# Tuning a minibinder against a phage tail protein

The target was a phage tail protein from Enterobacteriaceae.

Target sequence: MSTYALIKNNVVINTILWDGTLDDLIIWGDGSFDTAVNIDGIYCGIGFTYDGTKFTDPNAPQPPTSAELYKDELSSLNAQYKADISALQTAWSSAGLFDGTSEASKKSQLQATANARKTQNLADIASLKIKYGV

Starting binder: GEIVYENILEVEKKGKKRKIRILRTEDGRIFIQIFDADTGILIHLFKNLENAIKYLKKEFDLNDDSEAIKKLKELVEEAKKNGNSSSYIYIKLD

Here is the predicted structure of the unmutated complex.
Amino acid sequence: MSTYALIKNNVVINTILWDGTLDDLIIWGDGSFDTAVNIDGIYCGIGFTYDGTKFTDPNAPQPPTSAELYKDELSSLNAQYKADISALQTAWSSAGLFDGTSEASKKSQLQATANARKTQNLADIASLKIKYGV
Amino acid sequence: GEIVYENILEVEKKGKKRKIRILRTEDGRIFIQIFDADTGILIHLFKNLENAIKYLKKEFDLNDDSEAIKKLKELVEEAKKNGNSSSYIYIKLD
């Protein structure tokens, strides 16, 4: 006794338990389906498509595309860059308010750090494009 | 093949319903169809009476003395002999 998928126009129209031969199942069908396939141990249901070898759930979730993955990682890179620049802007303001004779030296170092961070951000974006083929 | 015998047995126990259609084609083949009574979807097809009995016993927790099992046996034997029959029988079990 086995479970069979009844298939018409490459679509599973039903799944049934059958205790007879395949020939008798085809006769019983009387043209109501094109073929029947034993699906014991196979993931299959009504509405699945059949290509002659495999059953496919048309509602199965799709994996993310490379474009979608690139967009997600780029968003993370942009958030990190914005956070790092914001921290440098805060340090710039603090140097102006509190550092007295060391202000000019601290601001010069903050400018160098900001320039290096900007260069690194452009390199990170370029590397991300290469990673996902964008 | 053309269907020349068709009897329907509907069995209910504790709100669960199954519709059993016993049919014979003009070439003498007998099939026992089990439908979900609420959706009308065919869920089982049997050629062998013993397998249909086994299913019904398990599905409704029945024994061989059950009215439903006796009626199923009667309808299948009738299908082997009669060329022209159509009926609907409903059995509610407690």

All structures and binding effects described here were predicted from modelled interfaces, and none was measured.

## Around target Trp28, Asp19 and Asn14

The first variant combined Phe31Arg, Phe46Asp and Asn48Lys in the binder. Phe31 had packed on target Trp18 and Trp28, Phe46 had rested on target Met1 and Asp19, and the Asn48 backbone had hydrogen-bonded to Asp19. Against the starting baseline, the predicted advantage went heavily to the baseline. No reliable pose emerged. Exchanging two aromatic rings for charges, one an acid beside Asp19, was plausibly costly, though no replacement could be blamed individually.

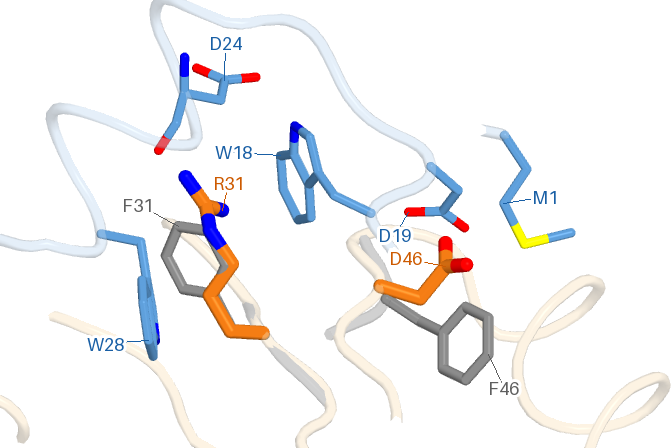
Phe31Arg and Phe46Asp laid onto the earlier pose near target Trp18, Asp19 and Trp28, with old side chains gray, new ones orange and target residues blue. Each close-up shows one of several predicted models, with close polar atoms joined by dashes; the text goes by what most predictions agree on, which may be fewer bonds.

Ile41Lys changed a binder loop residue that had only grazed target Asn14. The call for predicted binding was flat. The lysine hydrogen-bonded to Asn14 and packed on target Ile46, while binder Asn51 lost contact with target Met1. Contacts at this probably exposed edge seemed worth little, and isoleucine stayed.

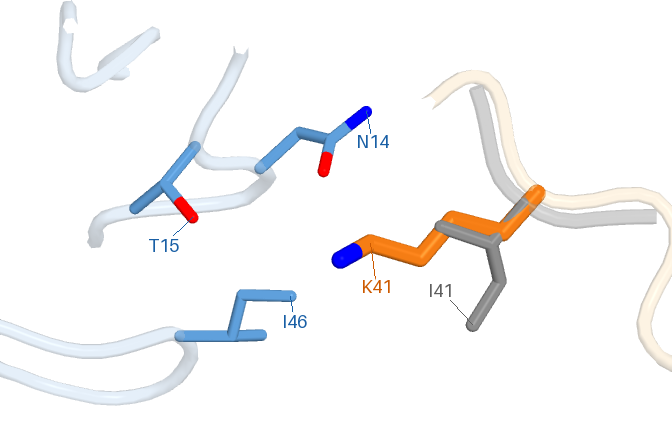
Ile41Lys with target Asn14, Thr15 and Ile46.

Thr25Lys altered a residue on the binder's second strand that had made no steady target contact. The model expected binding to rise, and this became the baseline. Lysine packed on target Trp28 and hydrogen-bonded to the backbone of target Ile27 and Trp28, while the backbone of binder Gly1 bonded to target Asp30. The longer side chain probably bridged a gap that threonine could not.

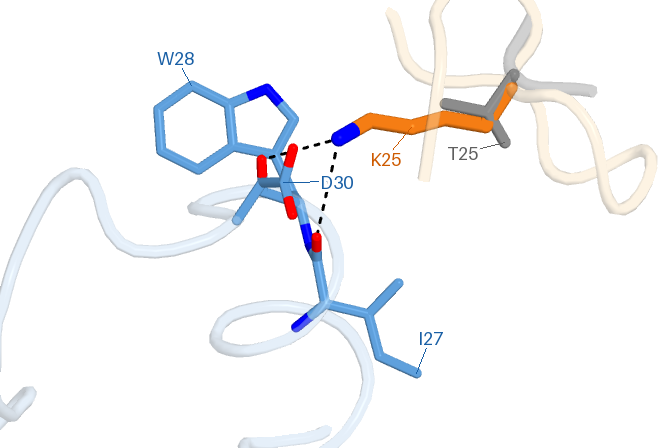
Thr25Lys with target Ile27, Trp28 and Asp30.

Gln33Ala, Leu42His and Asn48Thr came together. Binder Gln33 had packed on target Trp28, Leu42 had covered target Ile16 and Trp28 and bonded through its backbone to target Asn14, and Asn48 had made its backbone bond to target Asp19. With these replacements, the binder was predicted to hold far more loosely. The model could not place it confidently. Thinner nonpolar cover over Trp28 was one possible cause among the inseparable effects.

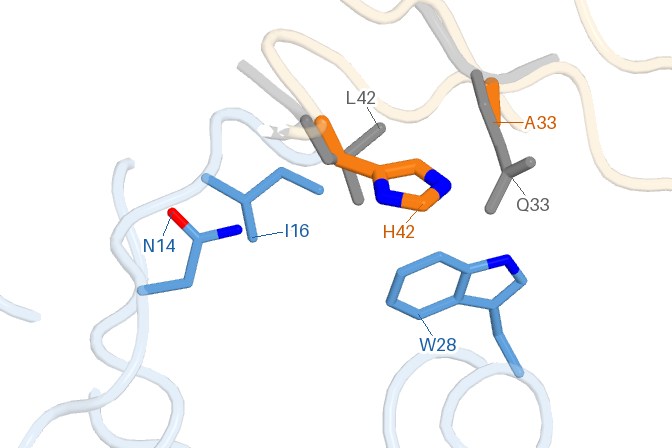
Leu42His and Gln33Ala with target Asn14, Ile16 and Trp28.

Phe46Pro, Asn48Ser and Asn51Gln changed three binder residues around target Asp19. Phe46 and Asn51 had packed on it and on target Met1, and Asn48 and Asn51 had hydrogen-bonded to it. Predicted binding deteriorated sharply. There was no trustworthy pose to inspect. Proline may have distorted the binder's fourth strand, but either asparagine replacement could also have contributed.

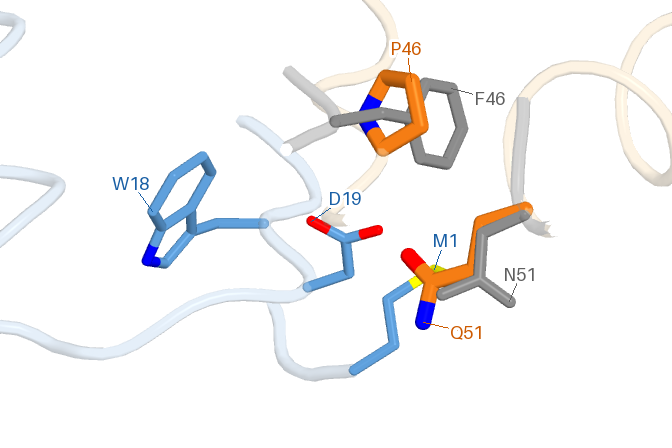
Phe46Pro and Asn51Gln laid onto the earlier pose near target Met1, Trp18 and Asp19.

## The paired strands and their flanks

Leu45Met changed a central residue of the binder's fourth strand. Leucine had packed on target Ile16, Trp18 and Trp28 and paired backbone to backbone with target Leu17. This variant was a weaker binder in the model. Methionine kept all those contacts, although binder Lys47 stopped packing on target Asp24. The contacts offered little explanation, and leucine was retained.

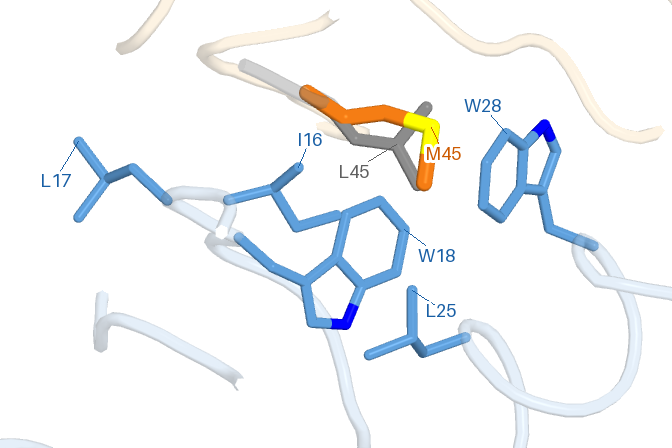
Leu45Met with target Ile16, Leu17, Trp18 and Trp28.

Lys25Phe replaced the binder lysine that had packed on target Trp28 and bonded to the nearby target backbone. Against the baseline, the prediction was a tie. Phenylalanine kept the packing without the hydrogen bonds, suggesting that reaching Trp28 mattered more than the charge. Lysine remained.

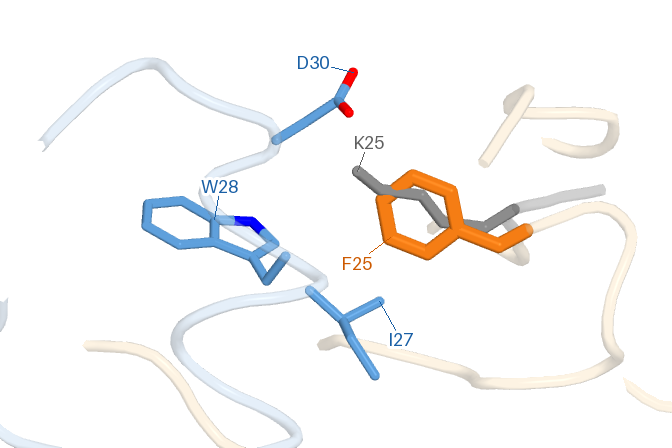
Lys25Phe with target Ile27, Trp28 and Asp30.

His44Ala shortened a binder side chain that had lain against target Leu17. Here the computed call was up, and alanine was carried forward. It still packed on Leu17, now joined by binder Phe46. The gain came despite lost bonds from binder Gly1 to target Asp30, Lys25 to target Trp28, and Arg29 to target Asp24. The polar imidazole may have been a poor neighbour for leucine.

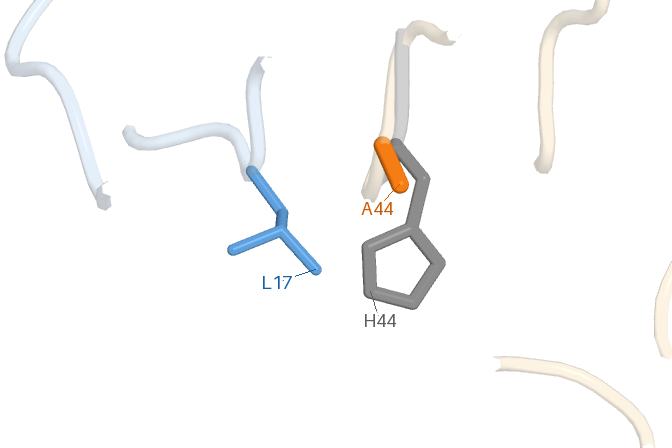
His44Ala with target Leu17.

Leu45Tyr returned to the binder leucine, which in this baseline packed on target Trp18 and Trp28 and paired with target Leu17. The model expected binding to fall. Tyrosine preserved those contacts and binder Tyr55 reached Leu17, but binder Phe31 lost both tryptophans. The bulky ring probably crowded this hydrophobic cluster.

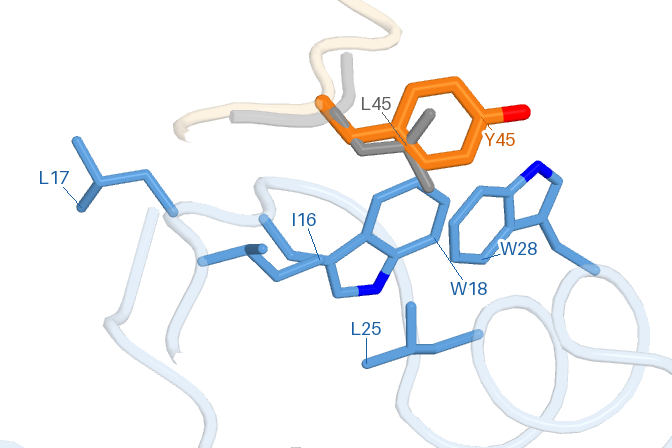
Leu45Tyr with target Leu17, Trp18 and Trp28.

Leu45Pro replaced the same binder leucine, with its tryptophan packing and backbone pairing to target Leu17. The modelled binder then held the target much more loosely. No convincing complex formed. Proline lacks an amide hydrogen and fits strands poorly, so it probably broke the pairing.

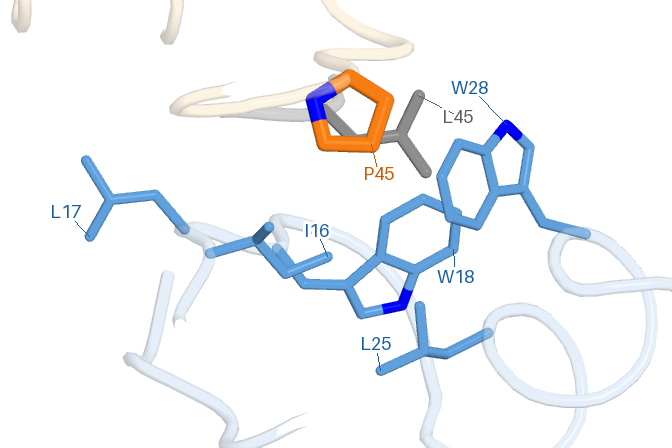
Leu45Pro with target Leu17, Trp18 and Trp28.

Asn51Arg changed a residue in the binder's first helix that had packed on target Met1 and Asp19 and hydrogen-bonded to Asp19. Predicted binding deteriorated greatly. Arginine packed on Asp19 and bonded to its backbone, but made no salt bridge and no longer touched Met1. Binder Phe46 left target Leu17 as Tyr55 reached it. Despite the complementary charge, arginine was probably too long for this spot.

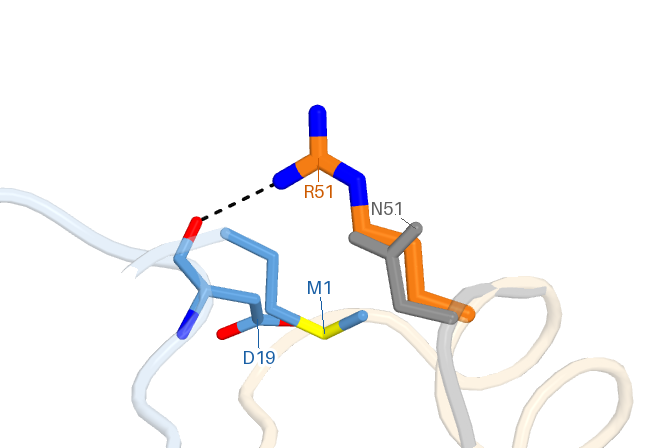
Asn51Arg with target Met1 and Asp19.

Gln33Lys altered a residue on the binder's third strand that by then only brushed target Trp28. The variant was predicted to be a weaker binder. Yet lysine packed on Trp28, and binder Tyr55 gained target Leu17. The contacts did not explain the loss, though partly burying a charge might.

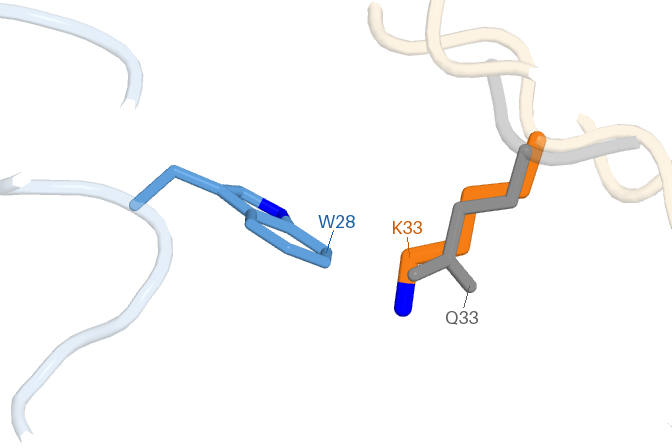
Gln33Lys with target Trp28.

Ala44Leu enlarged the binder residue resting on target Leu17. Set against the baseline, it was a predicted tie. Leucine packed on Leu17 in turn. Binder Gly1 and Lys25 regained contacts with target Asp30 and Trp28, while binder Phe46 and Asn51 lost target Leu17 and Met1, respectively. Alanine stayed, and the tie suggested that its advantage over histidine reflected nonpolar character more than small size.

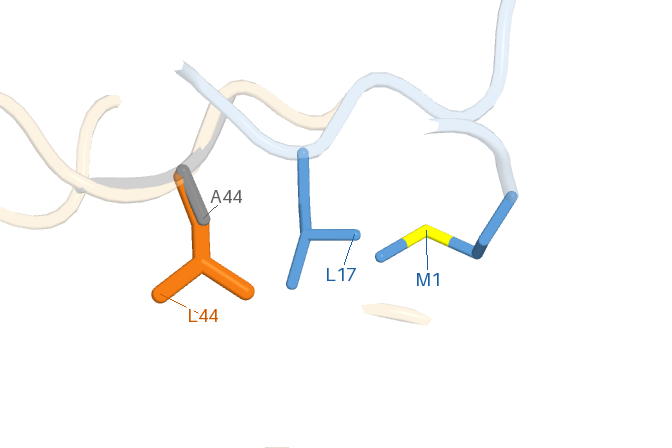
Ala44Leu with target Met1 and Leu17.

Phe31Leu removed the binder ring that had packed on target Trp18 and Trp28. The computed call was flat. Leucine only skimmed the tryptophans, so close aromatic packing from this position seemed dispensable. Phenylalanine was kept.

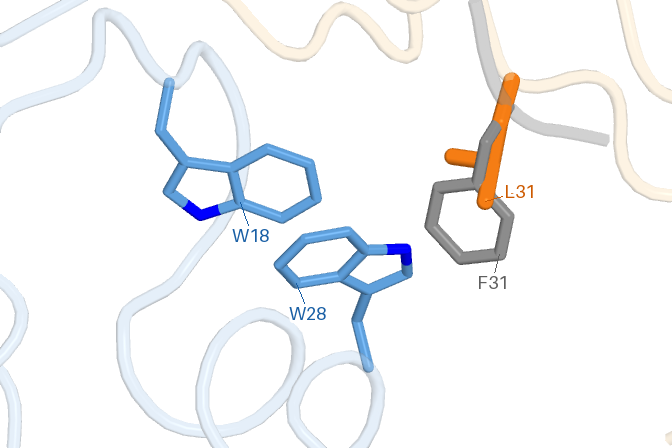
Phe31Leu with target Trp18 and Trp28.

Arg29Lys, Ile43Leu and Leu45Met were made together. Binder Arg29 no longer had a steady target contact, Ile43 and Leu45 both paired with the backbone of target Leu17, and Leu45 packed on target Trp18 and Trp28. The model expected binding to rise, and all three entered the baseline. Their contacts were unchanged, while binder Tyr55 gained Leu17. Methionine alone had fared worse in an earlier baseline, so its effect may have depended on its neighbours. The gain could not be assigned to any one replacement.

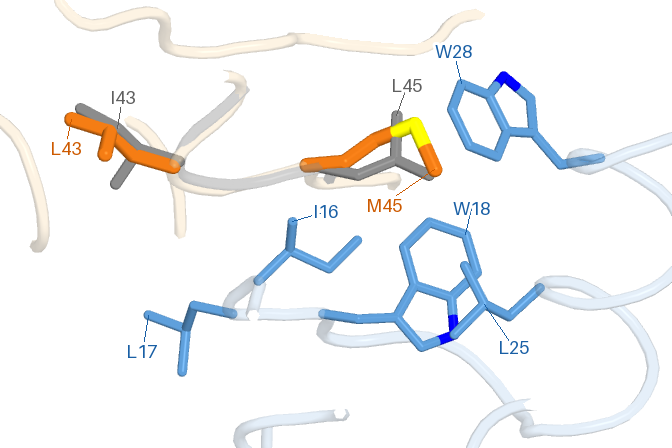
Leu45Met and Ile43Leu with target Ile16, Leu17, Trp18 and Trp28.

## The loop beside target Asn14

Leu23Ile, Ile41Gln and Leu42Tyr formed the next variant. Binder Leu23 had no steady target contact, Ile41 grazed target Asn14, and Leu42 bonded to Asn14 through its backbone while packing on target Ile16 and Trp28. With these in place, the binder was predicted to grip far more loosely. Ile23 stayed clear of the target, and Gln41 brushed Asn14 and target Ile46. Tyr42 kept the packing but lost the backbone bond, which hinted at a displaced loop.

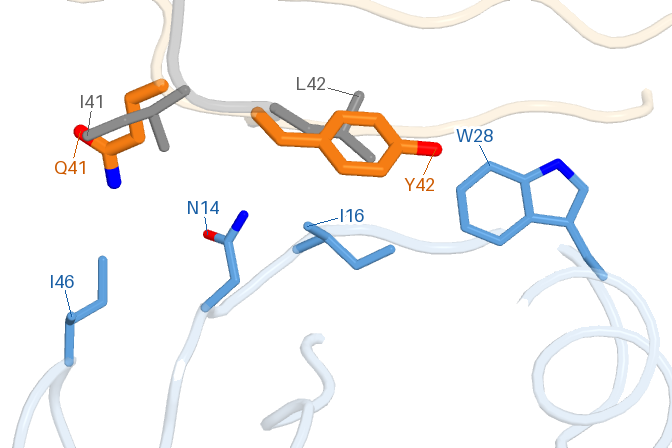
Leu42Tyr and Ile41Gln with target Asn14, Ile16, Trp28 and Ile46.

Ile41Gln alone replaced the binder isoleucine that lightly touched target Asn14. Predicted binding persisted essentially unchanged. Glutamine hydrogen-bonded to Asn14, but as with lysine this brought no evident benefit, and the baseline stood.

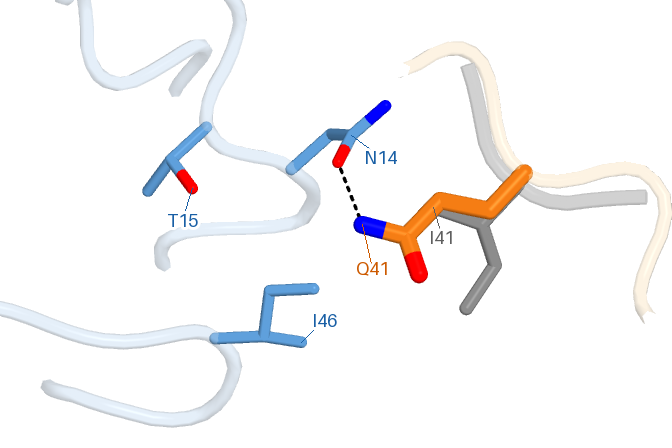
Ile41Gln with target Asn14, Thr15 and Ile46.

Leu42Tyr alone replaced the binder leucine that covered target Ile16 and Trp28 and bonded to target Asn14. The variant was a far weaker binder in the model. Again the packing survived and the backbone bond vanished. This replacement was enough to produce a large loss, probably because the bigger ring pushed the loop out of position.

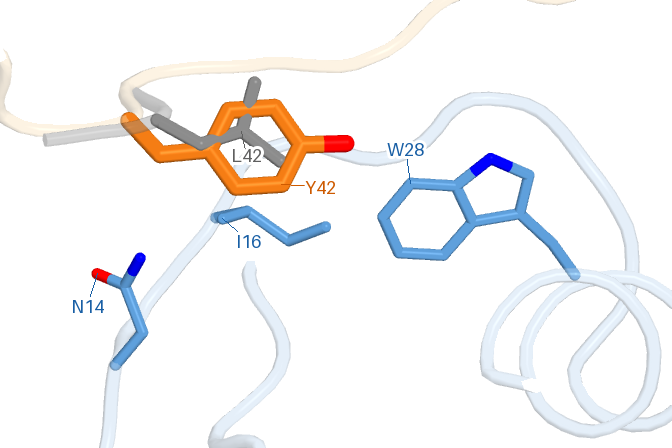
Leu42Tyr with target Asn14, Ile16 and Trp28.

## The interface as a whole

The best design carried Thr25Lys, Arg29Lys, Ile43Leu, His44Ala and Leu45Met. It had a confidently modelled interface and was predicted to bind far better than the starting design.

Final binder: GEIVYENILEVEKKGKKRKIRILRKEDGKIFIQIFDADTGILLAMFKNLENAIKYLKKEFDLNDDSEAIKKLKELVEEAKKNGNSSSYIYIKLD

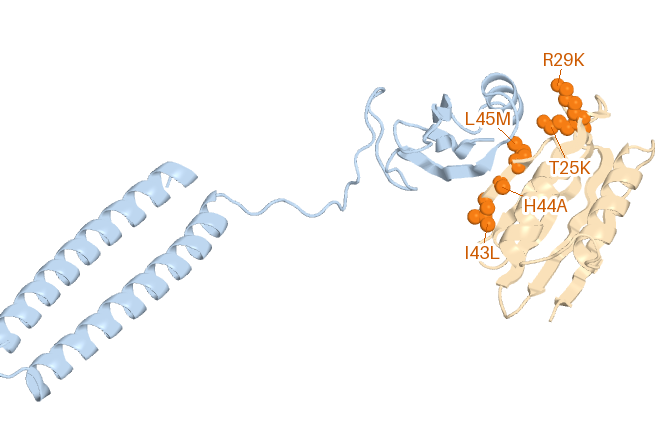
The final complex, with the target pale blue, the binder pale orange and side chains that differ from the start as orange spheres.

The predictions favored a binder strand that paired with target Leu17 through the backbones of residues 43 and 45, with nonpolar side chains covering target Ile16, Trp18 and Trp28. On the binder, that meant leucine at 42, leucine or (in the final context) methionine at 45, and phenylalanine or leucine at 31. Alanine or leucine at 44 suited target Leu17, and lysine or phenylalanine at 25 could reach Trp28. Position 41 tolerated polar side chains without gaining from them.

Around target Asp19, the favored design kept binder Phe46 for packing, Asn51 for a compact hydrogen-bonding side chain, and the backbone bonds of Lys47 and Asn48, with Lys47 also forming a salt bridge to target Asp24. The predictions argued against tyrosine at 42 or 45, proline in the pairing strand, lysine at 33 and arginine at 51.